Shaping a minibinder for endoribonuclease YbeY

How does a small protein grip a surface where aromatic rings, charged side chains and an exposed strand edge lie side by side? Rings invite nonpolar cover, while charges and backbone groups need water or a polar partner. This is the problem that endoribonuclease YbeY from Bacillota poses for our 65-residue minibinder.

The target: MVVIHFQNQTHYPAKDYLKDFEAIAQYTLSLFKIKKDVELSVNIVSKNTIQEINRTYRHLDRVTDVISFEFDEGFKEWDGYLVLGDLFICYHRAKQQAKAYQHSVRREICFLFTHGLLHLLKMDHLNEKQEQEMIAMQNKIMNHFQIIR

The starting binder: METKEEKKKLNKGYTIEELAKDYGVPHMIEKLMKEAFKGDPKKEKFTLLEVIEIMKENGVKVRSI

In silico complex, binder last:
């Protein structure tokens, strides 16, 4: 079972993204053969908010696409749920990227969520092989849901 | 070396709601903070230094991905 704590901290409509995130997460966990119940949060935020997070915790005064909070090793469990971590997705960056790549904001938000989720599941891209494996997994997931554009 | 303003921000008390809104203290950190301070039910304000220390004690990393 997947529990996603979803918050939209922007004025942009985002209610339907939770259904997309839940579907993506359920499928991704099945690919990783994870049978335990899991929990994560996803927060859609402004560029100012993600810049402040980056400044406060990473000492970099800049906007970025996605920030994650995650445990270095393994996962911590509360009330029978493995807590994967927390994702912050910058709506402004997603909108800019959707325009640049000529696809929907929904497609870009789902792509950023999928990317973040794979990192929370400890899929690293420290070398070229790991990077290509991550890209292939992201493409497999996005193609499964027909969220290509 | 932190500036005077940066030091003041790190030592200011915030509610959990303020931390979530303004500094991105997320669901997992809220759980850790509640666990760490469960012995003081009157504690309603938390500093960023306390947040950062809790993250360090529990091996929490913040990544741009």
């Amino acid at each position: 079972m997947v529990v996603i704590h979803f918050q939209n901290q922007t004025h942009y409509p985002a209610k339907d993204y939770l259904k997309d995130f839940e579907a993506i997460a359920q499928y991704t966990l099945s690919l990783f053969k994870i049978k335990k119940d899991v929990e994560l949060s996803v927060n859609i935020v402004s560029k100012n908010t993600i810049q402040e997070i980056n400044r406060t915790y990473r000492h970099l005064d800049r906007v970025t696409d996605v920030i994650s909070f995650e445990f270095d090793e393994g996962f911590k469990e509360w009330d029978g749920y493995l807590v994967l971590g927390d994702l912050f997705i910058c709506y402004h960056r997603a909108k800019q990227q959707a325009k640049a790549y000529q696809h929907s904001v929904r497609r870009e938000i789902c792509f950023l969520f999928t990317h973040g989720l794979l990192h929370l599941l400890k899929m690293d891209h420290l070398n070229e092989k790991q990077e290509q494996e991550m890209i292939a997994m992201q493409n497999k997931i996005m193609n499964h849901f027909q969220i290509i554009r | 070396m932190e500036t005077k303003e940066e030091k003041k921000k790190l030592n200011k008390g915030y509610t959990i709601e303020e931390l979530a809104k303004d500094y991105g203290v997320p669901h997992m950190i809220e759980k850790l903070m509640k666990e760490a301070f469960k012995g003081d039910p009157k504690k309603e304000k938390f500093t960023l230094l306390e947040v950062i220390e809790i993250m360090k004690e529990n091996g929490v990393k913040v990544r741009s991905i």

Every structure and every effect on binding here is computed, not measured. Mutations always refer to the binder, and each variant is compared with the template, the best design so far.

Compare the H27->F, S64->A variant with the starting template: which is predicted to bind more tightly? Neither; they look equivalent. In helix 3, F27 gives up histidine's hydrogen bonds to target H5, E39 and D86, but reaches target V83. On the binder's strand, A64 trades a hydrogen bond for packing against target R58 and T64. The template stays.

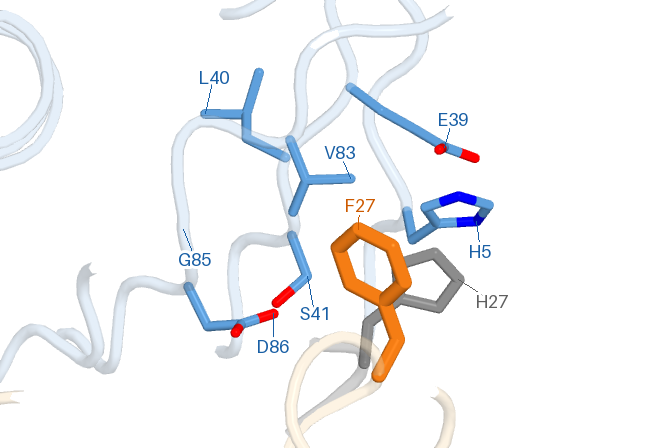
H27->F, with the old side chain gray, the new one orange, and target residues including H5, E39 and V83 blue. The close-ups each come from a single predicted structure, whose polar contacts are dashed; the description keeps to bonds found in a majority of the models.

Is H27->F with I29->V a predicted upgrade for binding? Yes, it is. F27 again lies against target H5 and E39, this time keeping the backbone hydrogen bond to target D86. Nearby, V29 settles onto target F69, which isoleucine only grazed. The helix may fit more snugly, though neither mutation can claim the credit alone. Both enter the template.

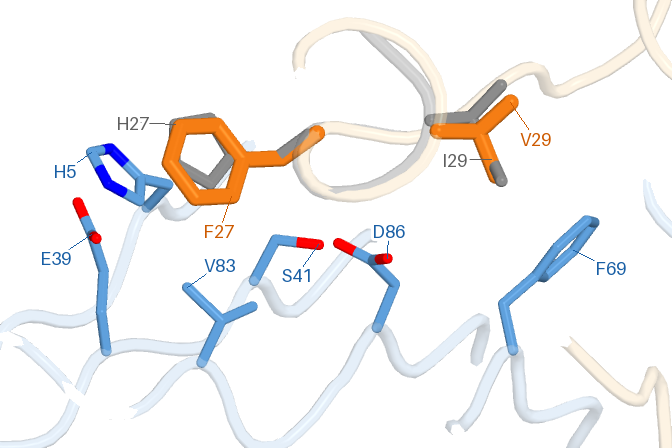
H27->F and I29->V, with target H5, E39, F69 and D86.

Would you estimate that R63->S with I65->A improves, impairs or maintains binding? It likely maintains it. Position 63 loses salt bridges to target E70 and D72, and position 65 exchanges target G116 and H119 for H115. Both strand residues keep their backbone bonds, to target S68 and V66, suggesting that strand pairing matters more than these side chains.

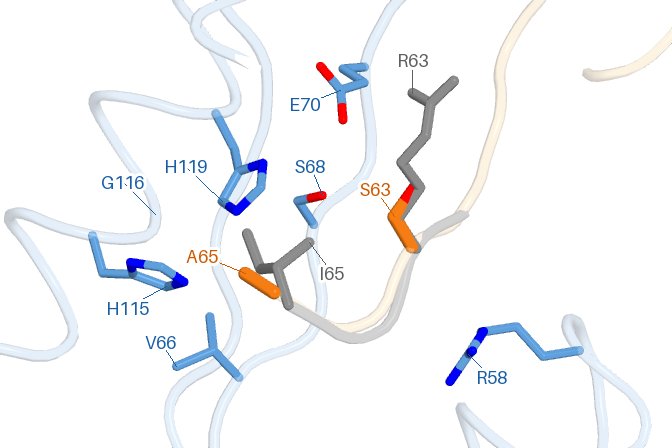
R63->S and I65->A, with target V66, S68, E70 and H119.

Rank G24->V with L32->I against the template: which binds more strongly? The template, by prediction. In the loop before helix 3, V24 gains contact with target I53 and F88, but its neighbor Y23 loses target E52 and Y57. In the helix, I32 keeps target W78 and swaps target K76 for F71. Perhaps a side chain at 24 displaces the loop.

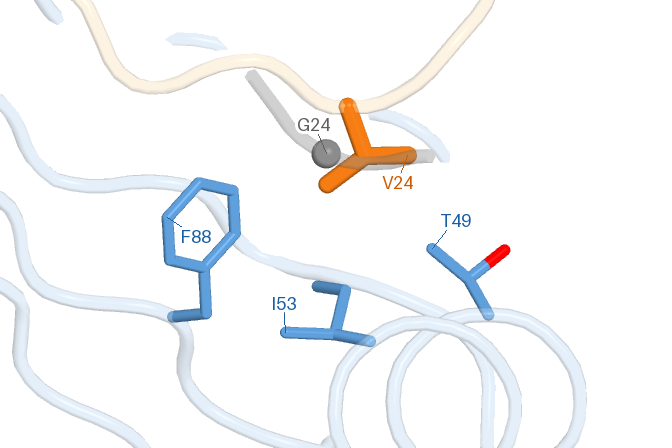
G24->V, with target T49, I53 and F88.

If we swap in P26->V and S64->A, does the binder hold on any differently? Yes, it is predicted to hold on better. Loop residue V26 keeps target D86 and F88 while leaving target F69, and A64 again trades its hydrogen bond for packing. Binder F27 now reaches target L40 and S41, so removing proline may let helix 3 reseat, although that mutation is not tested alone. Both are carried forward.

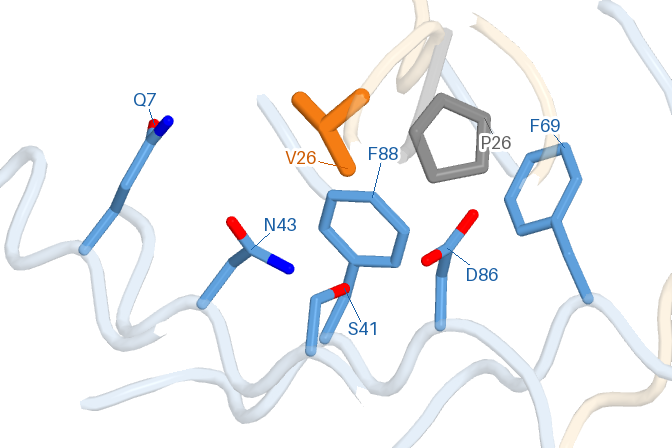
P26->V, with target F69, D86 and F88.

Which better describes the Y23->H, F27->S variant: stronger than this new template, or weaker? Weaker, as modelled. Loop residue H23 loses tyrosine's contact with target T56. Serine scarcely reaches the patch that phenylalanine covered, formed by target H5, E39, L40, S41 and V83. Lost packing at either position could explain the drop.

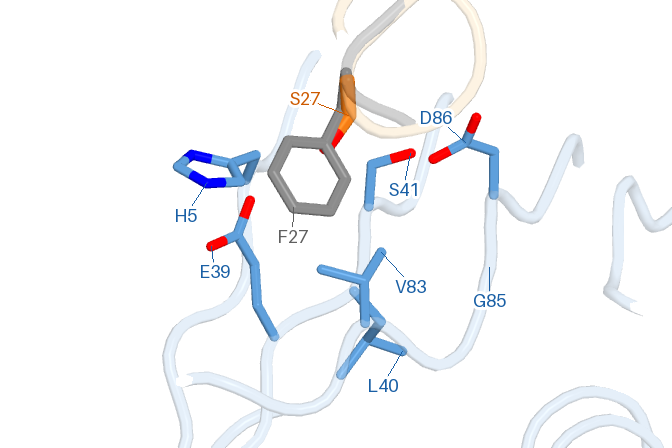
F27->S, with target H5, E39, L40, S41 and V83.

Compare G59->Y plus R63->L with the template: which should bind more tightly? The prediction puts them level. Just before the strand, Y59 preserves glycine's backbone bond to target D72. L63 forfeits its salt bridges but still pairs with target S68 and rests on target E70, so the charge again seems dispensable.

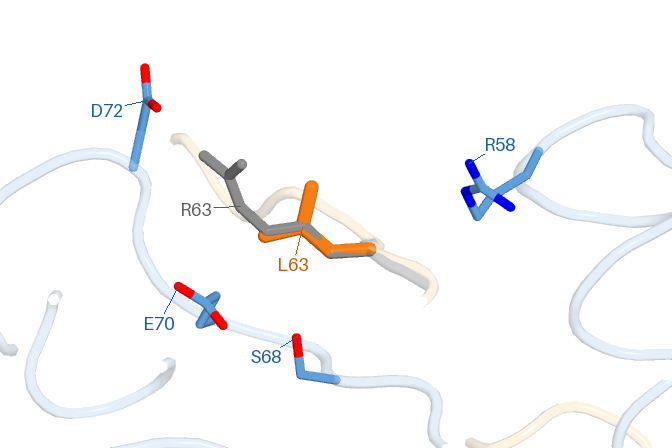
R63->L, with target S68, E70 and D72.

Is N58->D with I65->E an upgrade? No, it is a predicted sideways move. D58, in helix 4, turns a faint contact with target K76 into a salt bridge. Terminal E65 gives up packing on target V66 and G116 and hydrogen-bonds to target H115, H119 and H125. The cost of stripping water from these charges may cancel the gains.

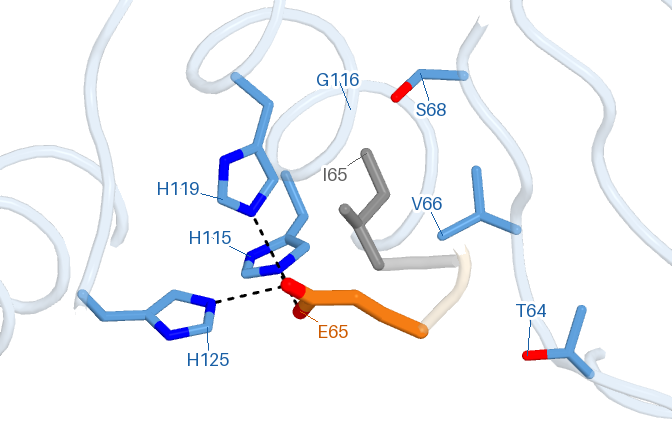
I65->E, with target V66, H115, H119 and H125.

Should we expect K21->R with F27->I to improve, impair or maintain binding? It likely maintains it. In helix 2, arginine only brushes target Q9 and T49, as lysine did. I27 loses target L40 and V83 but still covers target H5, E39 and S41, suggesting that nonpolar bulk can serve without a ring.

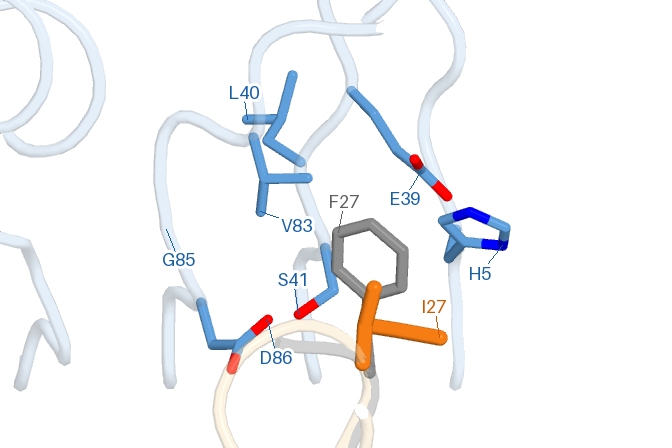
F27->I, with target H5, E39 and S41.

Rank V29->I with R63->N against the template: which is the stronger predicted binder? Neither. N63 replaces its salt bridges with a hydrogen bond to target E70 and contact with target H119. I29 now meets target F69 just as valine does, so valine does not seem essential in this setting.

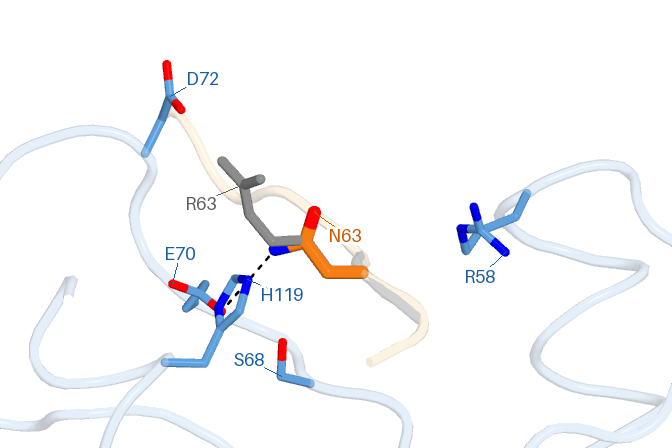
R63->N, with target S68, E70 and H119.

If we introduce V51->I and A64->D, does the modelled grip change? Not really. In helix 4, I51 largely slips off target Y57. D64 adds a salt bridge to target R58 and a hydrogen bond to target T64, but sits near the like charge of target D65. Gains and losses may balance.

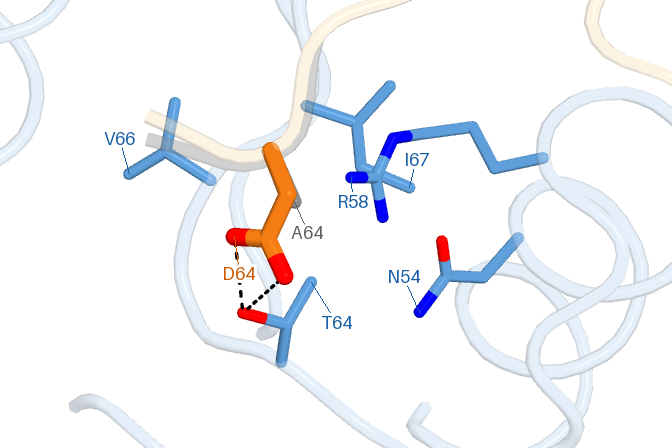
A64->D, with target R58 and T64.

Is the E6->N, V60->H variant a stronger binder than the template, or a weaker one? The prediction says weaker. Position 6, in helix 1, loses only glancing contact with target R55 and T56. On the strand, H60 keeps valine's partners, target F69 and F71, and adds target E70. A polar ring plausibly suits this aromatic patch less well.

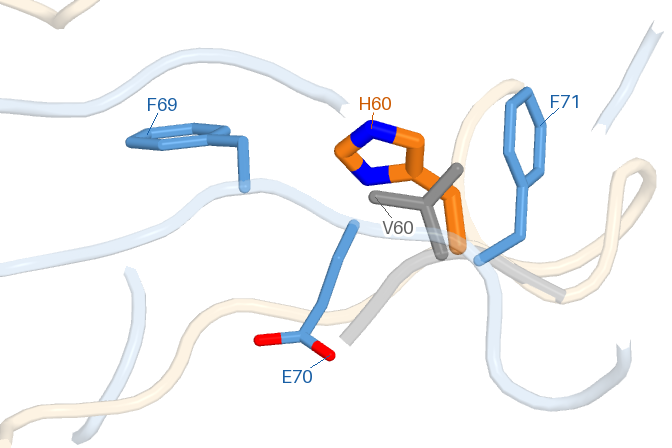
V60->H, with target F69, E70 and F71.

Compare E35->L plus R63->Q with the template: which is computed to bind more tightly? They look equivalent. L35, in helix 3, loses the salt bridge to target K76, and Q63 retains only its backbone bond to target S68. Those bridges may contribute little, though a new one between binder K31 and target D79 could compensate.

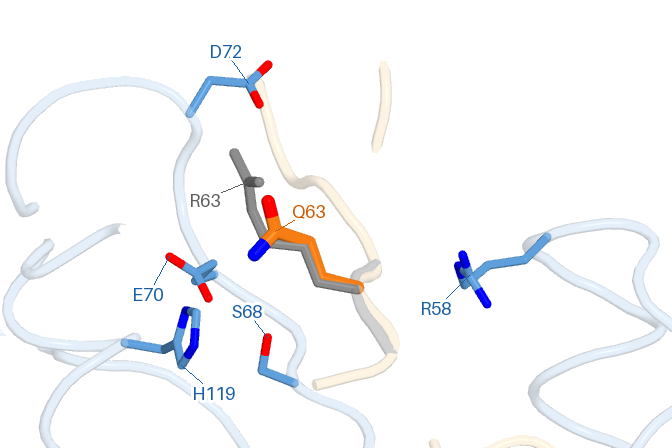
R63->Q, with target S68, E70 and D72.

Is M28->E with L48->M an upgrade for binding? No, it is a predicted downgrade. From helix 3, M28 lay against target F69, F71, V83 and G85. Glutamate keeps only F71 of these and brings a negative charge near target D86, a plausible penalty. However, position 48 in helix 4 also shifts, from target T56 to Y57, and may share the blame.

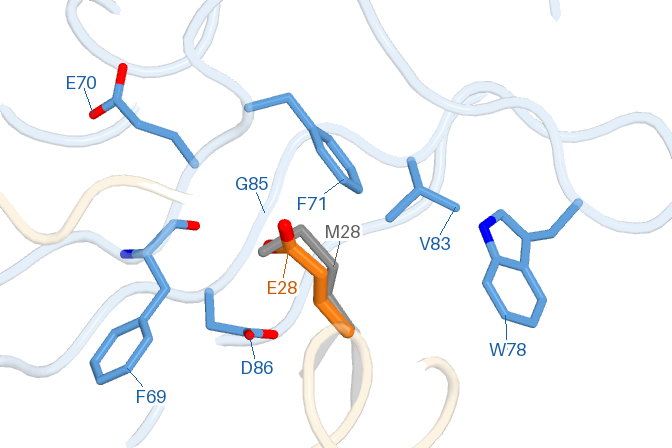
M28->E, with target F69, F71, V83 and D86.

What is your estimate for L48->Y with G59->N: is binding improved, impaired or maintained? It is predicted to be greatly impaired. Yet Y48 still touches target T56, and N59 keeps the backbone bond to target D72. Binder K9 and Y23 both lose target T56, but the contacts do not explain so large a drop.

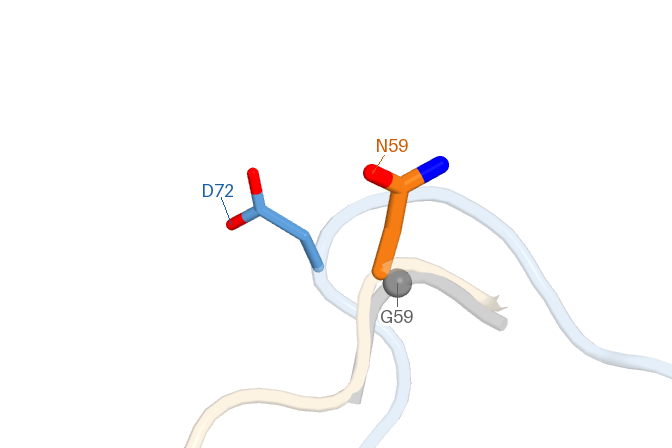
G59->N, with target D72.

Rank G24->Y with V60->A against the template: which is expected to bind more strongly? The template, by far. Where glycine made little contact, Y24 meets target E52, which binder Y23 loses. A60 keeps target F71 but no longer reaches target F69. Loop crowding and thinner aromatic cover could both contribute.

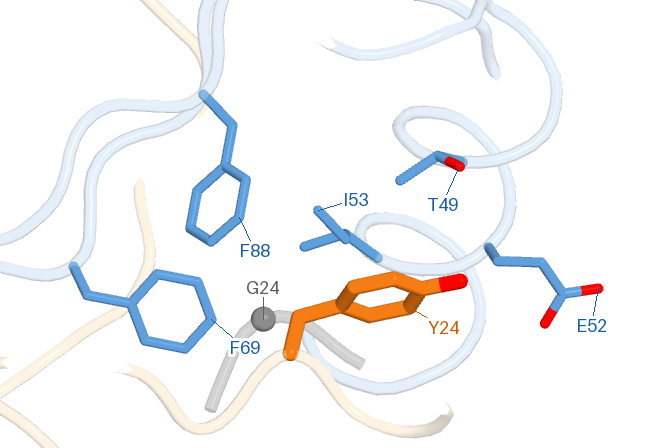
G24->Y, with target E52, I53 and F88.

If we swap in M1->Y and V51->W, does the binder hold on differently? Yes, its predicted hold is far weaker. Position 1 has no stable target contact before or after. W51 loses valine's contact with target Y57, and binder Y23 loses its backbone bond to the same residue. Tryptophan may be too large for helix 4 to sit as before.

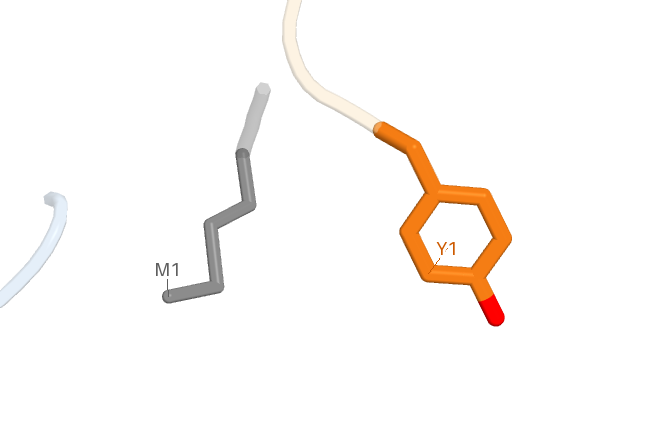
M1->Y, with the old binder laid onto the new pose and no target residue close enough to draw.

The best design overall carries P26->V, H27->F, I29->V and S64->A. It is predicted to bind far better than the start, with a confidently modelled interface.

Its sequence: METKEEKKKLNKGYTIEELAKDYGVVFMVEKLMKEAFKGDPKKEKFTLLEVIEIMKENGVKVRAI

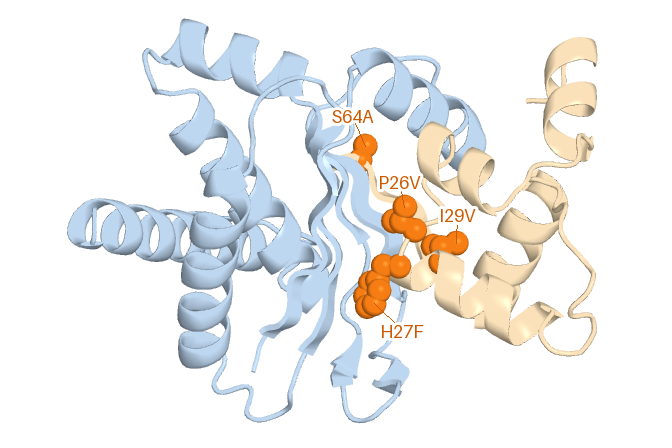
The final complex, with the target pale blue, the binder pale orange and side chains that differ from the start as orange spheres.

So what does this target want? The predictions favor nonpolar cover from helix 3 and the loop before it: valine at 26, phenylalanine or isoleucine at 27, methionine at 28, and valine or isoleucine at 29. They also favor valine at 60 over target F69 and F71, and backbone pairing from binder positions 59, 61, 63 and 65 to the target's strand edge. Side chains at 63 to 65 can vary widely, and extra salt bridges bring no evident gain.

The favored designs keep binder Y23, L48 and V51 against the target helix bearing T56 and Y57, with glycine at 24. Because mutations come in pairs, the warnings are inferences: avoid bulk at 24, large rings at 48 and 51, a small polar residue at 27, an acid at 28, and a polar or undersized side chain at 60.